The target was 3-dehydroquinate dehydratase from Thermotoga neapolitana.

Target sequence: MKLLVVNGPNLNMLGKRDRNVYGNFTYDDLVRMIEDWAKRNGVEVEVFQSNHEGEIIDRLHRLDFDGLVINPGAFTHYSYAIRDALEIVKVPKVEVHISNIHGREEFRRKSVTAEVCDGQISGLGAYGYILALEYVRKVSSESSK

Starting minibinder sequence: GILEALIRAMEEGDKEEILRLLRELVEEVAEINKEGGYEVFLFINADENFDYLEIRIIFRKKR

This is the structural model for those sequences.
Amino acid sequence: MKLLVVNGPNLNMLGKRDRNVYGNFTYDDLVRMIEDWAKRNGVEVEVFQSNHEGEIIDRLHRLDFDGLVINPGAFTHYSYAIRDALEIVKVPKVEVHISNIHGREEFRRKSVTAEVCDGQISGLGAYGYILALEYVRKVSSESSK
Amino acid sequence: GILEALIRAMEEGDKEEILRLLRELVEEVAEINKEGGYEVFLFINADENFDYLEIRIIFRKKR
Repeated sequence: MKLLVVNGPNLNMLGKRDRNVYGNFTYDDLVRMIEDWAKRNGVEVEVFQSNHEGEIIDRLHRLDFDGLVINPGAFTHYSYAIRDALEIVKVPKVEVHISNIHGREEFRRKSVTAEVCDGQISGLGAYGYILALEYVRKVSSESSK
Repeated sequence: GILEALIRAMEEGDKEEILRLLRELVEEVAEINKEGGYEVFLFINADENFDYLEIRIIFRKKR
């Protein structure tokens, strides 16, 4: 079983922009947490990050994964191109956001990409990624016992 | 069940218990989607202190 985690624009700068809001939890810490989770659960994981819409789309088009967790960053709110790519992906998929999107500007509360996912988890910090991974792993596993 | 436990955890401010219960909910939805003739969509939105917690569950019949 291979799971893909896609992180969109600016997420590579996690922990480097605003030390006062989320402490010192970095993007490298996030990747390490995900990789440790995958090791404990016997799952192959790839963590992919790009600031470029087309690179995210091309990565999704490889269709070489059994489940998807995606944080599209700002593309969440307006990228129908990523939405269309996500619709092509037929494996379980969950959208995540580290922060609470409800506490932002009105246009940031809308997600056009989550509409084609199995669901969305926002505001739980990095733990939202773990919840999403547990979901896609369980749905993607062999038939229930 | 899970709703009563979640309300109690929120009243007590027990963030660890809230996260544990949300994990249980995610696992139950995953099991339904693995087996069922329905799609179940789960949306969880919260803030850091759990002064706000939104849980939406949408059931759609597969065609």

All structures and effects on binding described here were computed, not measured in an experiment.

Step 1 made three mutations in the binder: V to W at position 26, K to Y at position 34 and I to H at position 44. In the second helix, V26 had rested against target Y135 and K34 had hydrogen-bonded to target S141. In the first strand, I44 had formed backbone hydrogen bonds with target Q120 and S122. Predicted affinity fell sharply, and the starting design remained the baseline. The variant could not be placed reliably on the target, so no single mutation could be blamed.

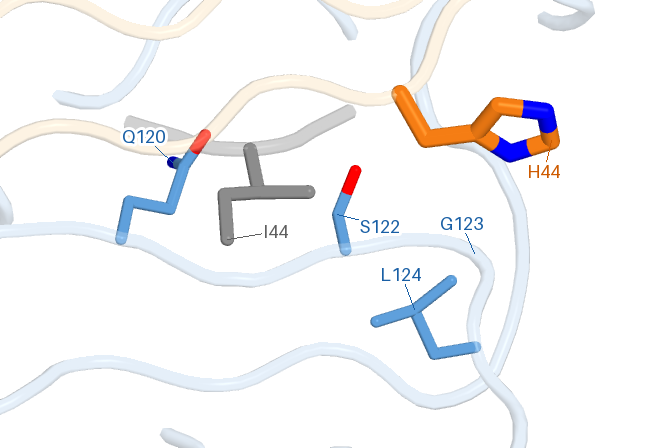
I to H at position 44, overlaid on the earlier pose, with the old side chain gray, the new one orange and target Q120, S122, G123 and L124 blue. Dashes in these pictures mark polar contacts in a single prediction; a bond that most other predictions lack is treated as absent in the text.

Step 2 changed only I to K at position 44, where the binder's backbone had paired with target Q120 and S122. The predicted loss was large, and no dependable bound arrangement emerged. Lysine can make the same backbone bonds as isoleucine, so the side chain was implicated, perhaps because a charge suited this site poorly.

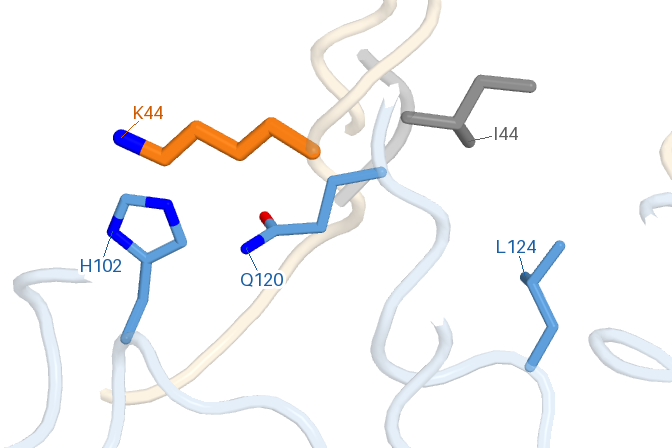
I to K at position 44, overlaid on the earlier pose beside target H102, Q120 and L124.

Step 3 exchanged N to M at position 33, a helix residue that had hydrogen-bonded to target Y135. The mutation was predicted to be tolerated, and the baseline stood. Methionine lay against target V139 instead, while binder F41 gained contact with target G119. The new packing may have offset the lost hydrogen bond.

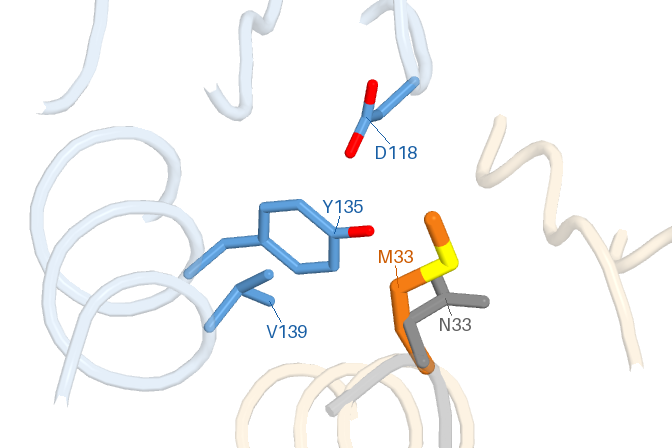
N to M at position 33, with target D118, Y135 and V139.

Step 4 combined N to A at position 33 with N to S at position 45. Binder N33 had bonded to target Y135, while the strand residue N45 had touched target H102 and hydrogen-bonded to S122. Predicted affinity rose, and this variant became the baseline. Alanine only grazed target Y135 and V139, and serine hydrogen-bonded to target N100 and S122. Binder V29 and L42 now reached target Y135, and binder F41 reached target G119. Smaller side chains may have let the surfaces settle closer, although neither mutation was tested alone.

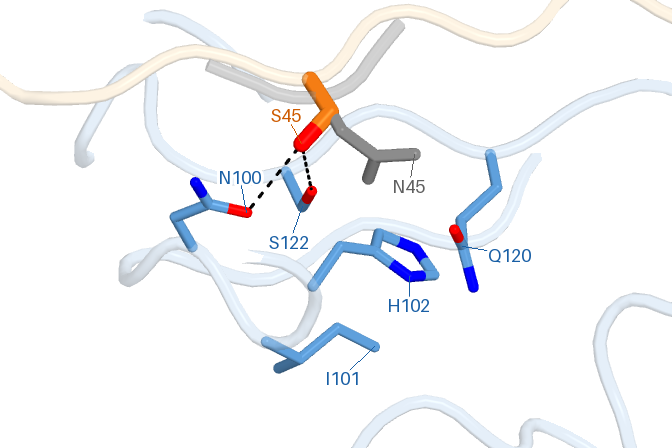
N to S at position 45, with target N100, H102 and S122.

Step 5 introduced L to K at position 19, R to L at position 23 and E to R at position 48. On the binder's helix, L19 had contacted target Y127, and R23 had contacted target L131 and formed a salt bridge with E134. The binder's loop residue E48 had brushed target G123. The predicted effect was positive, and all three mutations were carried forward.

Lysine stayed against target Y127 and added a backbone hydrogen bond to it, leucine lay against target L131 and E134, and arginine only skimmed target N20 and G123. Binder V26 and A46 gained contacts with target L131 and L124, respectively. Better nonpolar packing plausibly outweighed the lost salt bridge, but the credit could not be divided.

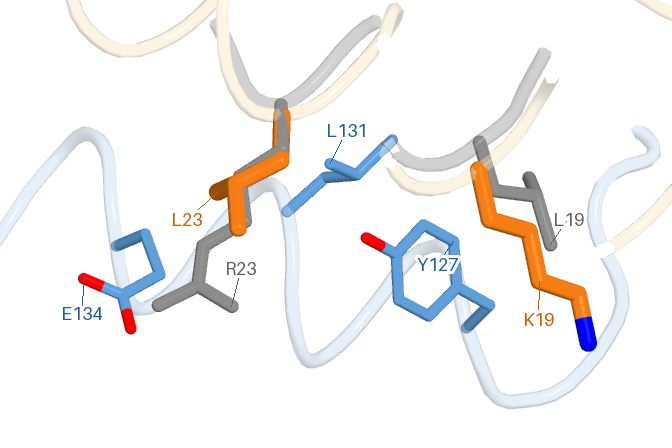
R to L at position 23 and L to K at position 19, with target Y127, L131 and E134.

Step 6 reversed a charge on the helix, E to R at position 27. The glutamate had touched target K138 and sat near the similarly charged E134. Predicted affinity was essentially unchanged, and the mutation was not kept. Arginine formed a salt bridge with target E134 but approached target R137, so one repulsion had probably been traded for another.

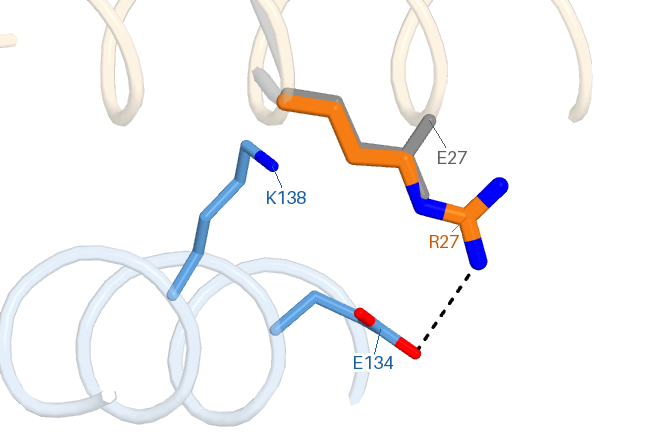
E to R at position 27, with target E134 and K138.

Step 7 paired E to D at position 31 with A to I at position 46. Binder E31, on the helix, had formed a salt bridge with target K138. Binder A46, on the strand, had bonded to the backbone of target S122 and touched L124. The pair was expected to reduce affinity and was dropped. The salt bridge and backbone bond survived, and isoleucine contacted target G123 and L124. However, binder V26 lost target L131, and binder F50 lost target L124. The bulkier isoleucine may have displaced them, though the shorter aspartate could also have contributed.

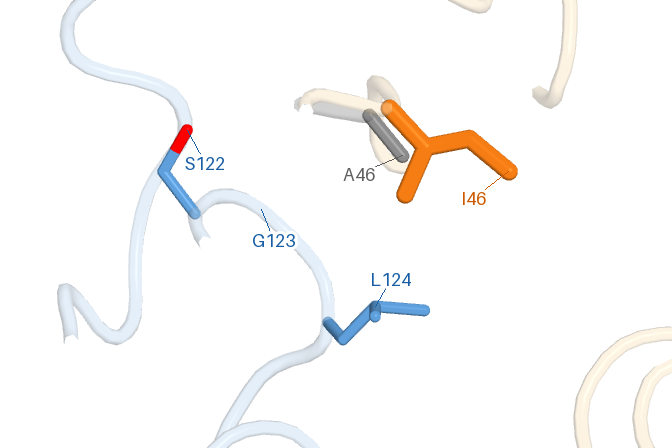
A to I at position 46, with target S122, G123 and L124.

Step 8 made the single mutation F to K at position 41, a strand site whose ring had lain over target C117, D118 and G119. It was predicted to be advantageous and entered the baseline. Lysine hydrogen-bonded to the backbone of target E115, while binder F43 lost contact with target H102. This target loop offered backbone carbonyls and the acidic E115 and D118, which probably suited a flexible, positive hydrogen-bond donor better than a phenyl ring.

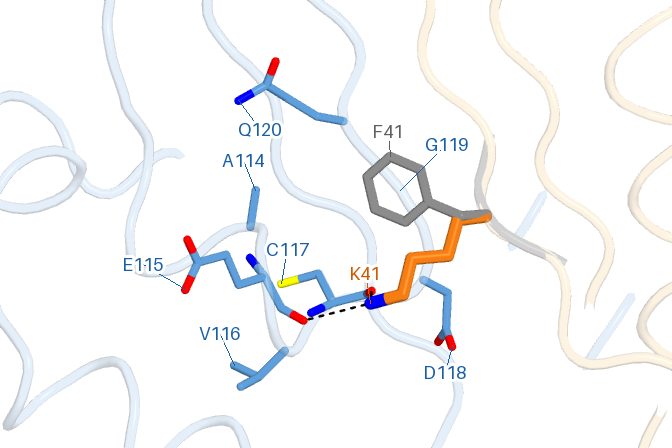
F to K at position 41, with target E115, C117, D118 and G119.

Step 9 tried K to R at position 41 with L to M at position 42. Binder K41 had bonded to target E115, and binder L42 had paired with the backbone of target D118 and Q120 while touching Y135. The predicted effect was neutral, leaving the baseline in place. Arginine bonded to the backbone of target A114, E115 and C117 and touched D118, while methionine preserved leucine's contacts. The extra hydrogen bonds brought no evident benefit, possibly because they only replaced bonds to water.

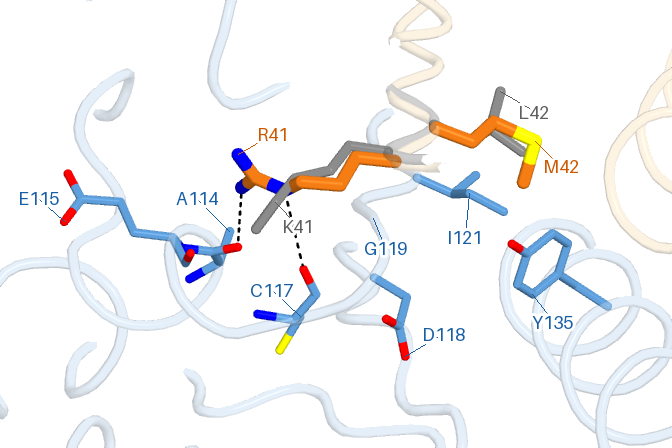
L to M at position 42 and K to R at position 41, with target A114, E115, C117, D118 and Y135.

Step 10 substituted R to K at position 48, in a binder loop that made only glancing contact with target N20, V21 and G123. Predicted affinity held steady, and arginine was retained. Lysine merely brushed target G123, and binder E27 lost contact with target K138. Position 48 seemed too peripheral to matter much.

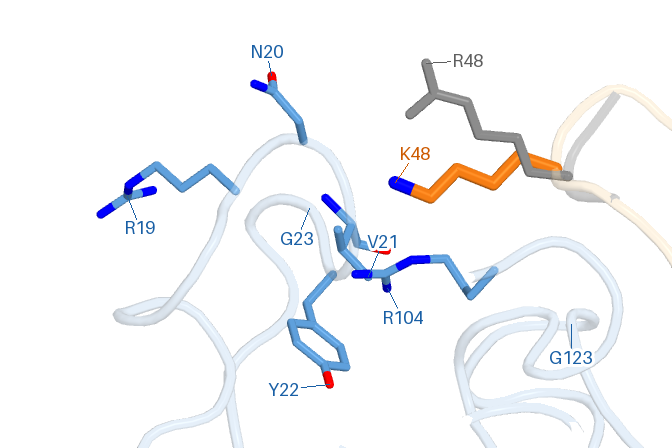
R to K at position 48, with target N20, V21, R104 and G123.

Step 11 brought together A to N at position 33, F to L at position 43 and I to W at position 44. Binder A33 had grazed target Y135 and V139, and binder F43 had rested on target Q120. Binder I44 had contacted target I121 in addition to its backbone pairing. The combination was predicted to be severely damaging and gave no trustworthy complex. Asparagine had been accommodated at position 33 earlier, so suspicion fell on the strand, especially the large tryptophan.

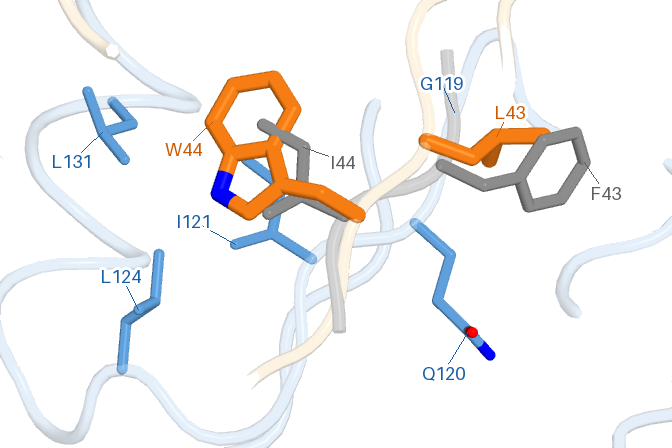
I to W at position 44 and F to L at position 43, with target Q120, I121, L124 and L131.

Step 12 joined R to Y at position 20 with I to K at position 44. The binder's helix residue R20 had scarcely reached target Y127, whereas I44 had paired with the target strand and touched its I121. Predicted affinity dropped steeply, and the binding mode was left unresolved. Lysine at position 44 had done similar harm alone in step 2, making it the likely cause.

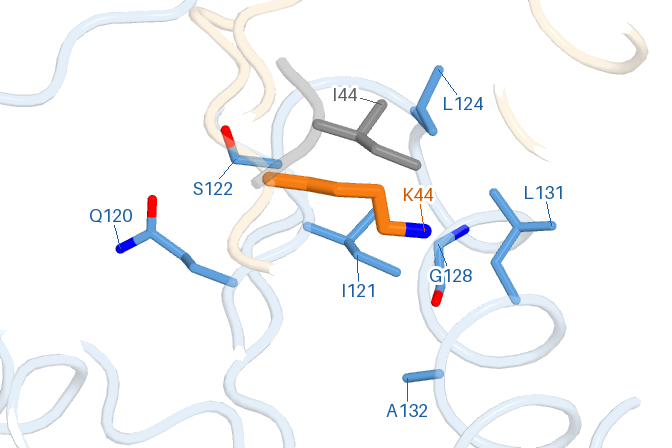
I to K at position 44, overlaid on the earlier pose among target I121, L124, L131 and A132.

Step 13 changed A to I at position 30, where the binder's helix met target Y135 and K138. A large predicted loss followed. Isoleucine kept both contacts and added target V139, but binder V29 lost target Y135 and binder K34 lost its hydrogen bond to target S141. The larger side chain probably wedged the two helices apart.

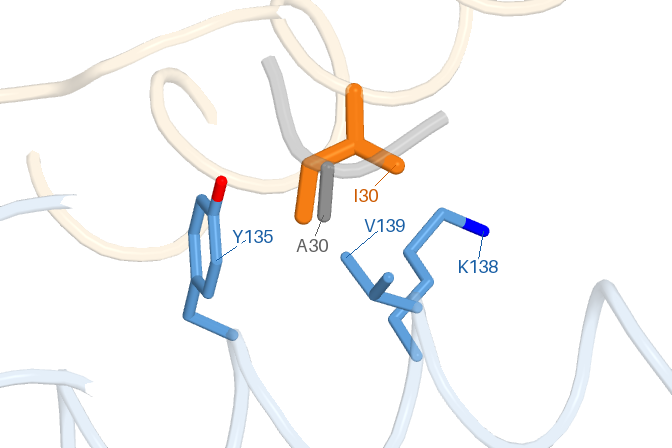
A to I at position 30, with target Y135, K138 and V139.

Step 14 tested R to M at position 20 with L to N at position 23. Binder R20 had lightly touched target Y127, and binder L23 had lain against target L131 and E134. The predicted effect was negative, so the baseline stood. Methionine found no consistent partner, asparagine retained only target L131, and binder E27 lost target K138. A polar amide probably covered that leucine less favorably, although the mutations were not separated.

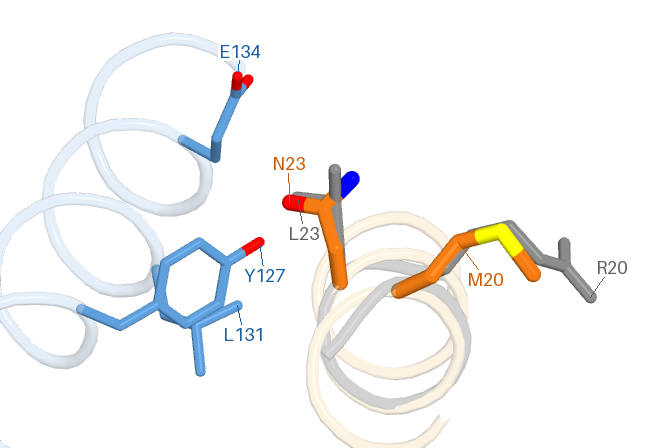
L to N at position 23 and R to M at position 20, with target Y127, L131 and E134.

Step 15 combined R to K at position 20, at the fringe of target Y127, with I to S at position 44, which had touched target I121 and paired with Q120 and S122. These mutations were expected to reduce affinity greatly. Lysine made no lasting contact, and serine kept the backbone bonds but lost target I121. Backbone pairing apparently needed the support of a nonpolar side chain here.

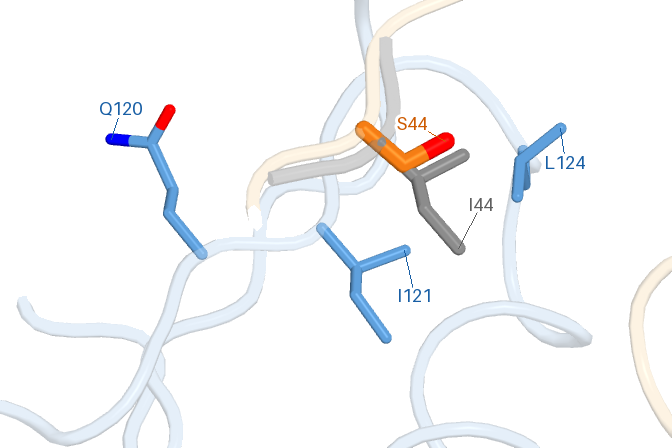
I to S at position 44, with target Q120, I121 and L124.

Step 16 introduced R to N at position 48, the loop site that had skimmed target N20, V21 and G123. It was predicted to be tolerated but was not adopted. Asparagine had no persistent contact with the target, suggesting that a positive charge here was dispensable and that the predicted gain in step 5 had come mainly from the helix.

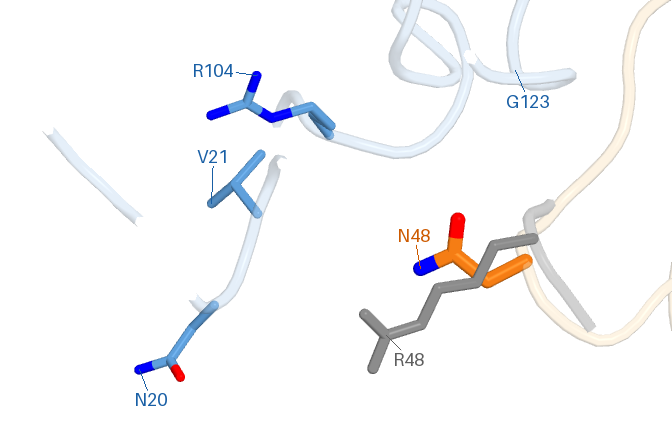
R to N at position 48, with target N20, V21, R104 and G123.

Step 17 made A to M at position 30, K to E at position 34 and K to Y at position 41. Binder A30 had faced target Y135 and K138. Binder K34 had touched target V139 and hydrogen-bonded to S141 and the E142 backbone, and binder K41 had bonded to target E115. Predicted affinity fell far below the baseline, with no reliable placement to interpret. Crowding at position 30 and the removal of either lysine from near acidic target residues were all possible causes.

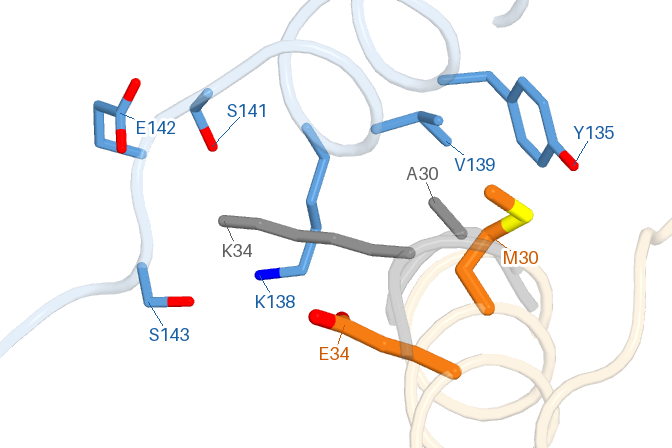
K to E at position 34 and A to M at position 30, overlaid on the earlier pose beside target Y135, K138, S141 and E142.

Step 18 changed only A to L at position 30, against target Y135 and K138. The predicted effect was strongly negative, and alanine stayed. Like isoleucine, leucine added contact with target V139 while separating binder V29 from target Y135 and binder K34 from target S141. The same response to two differently branched side chains pointed to size as the problem.

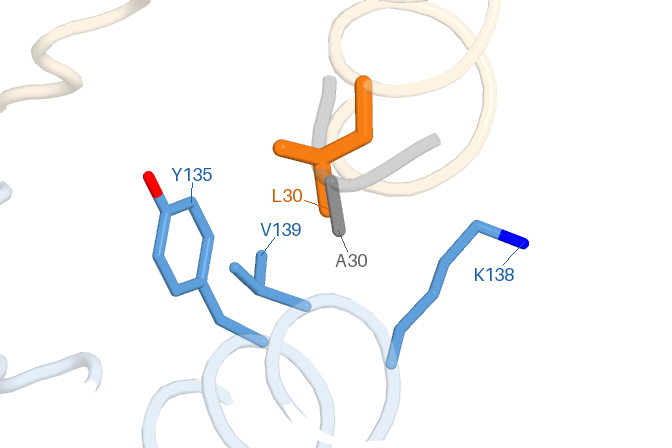
A to L at position 30, with target Y135, K138 and V139.

The best design overall was the baseline established in step 8, which had a confidently modelled interface and a large predicted gain over the start. It carried L to K at position 19, R to L at position 23, N to A at position 33, F to K at position 41, N to S at position 45 and E to R at position 48.

Final sequence: GILEALIRAMEEGDKEEIKRLLLELVEEVAEIAKEGGYEVKLFISADRNFDYLEIRIIFRKKR

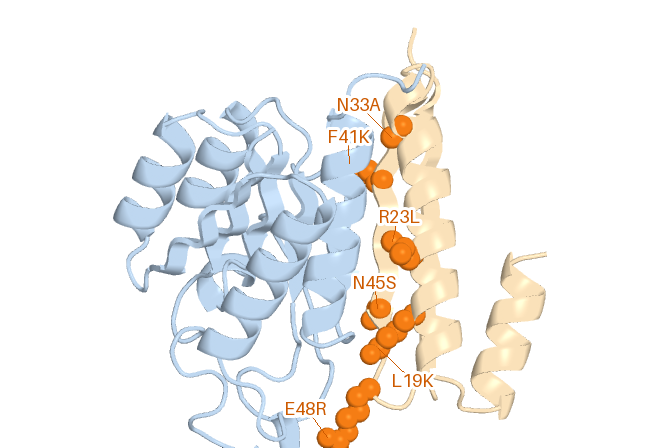
The whole final complex, with the target pale blue, the binder pale orange and side chains that differ from the start as orange spheres.

Taken together, the predictions favored a binder that gripped this target with a strand and a helix. Binder positions 42, 44 and 46 paired with the backbone of target D118, Q120 and S122, and their nonpolar side chains met target Y135, I121 and L124. Isoleucine was preferred at position 44, alanine probably at 46, and a positive hydrogen-bond donor at 41. Along the helix, binder L22, L23, V26, V29 and A30 covered target L124, L131 and Y135. Around them, binder K19 and K34 supplied hydrogen bonds, and binder E31 formed a salt bridge with target K138. Binder positions 27, 33 and 48 allowed some variation.

The predictions argued most strongly against enlarging the binder's alanine at position 30 and against a charge at position 44. Polar or very bulky residues at 44, bulk at 46 and asparagine at 23 also appeared unfavorable, though only in combination with other mutations. Above all, they favored side chains that fitted the available space without costing their neighbors' contacts.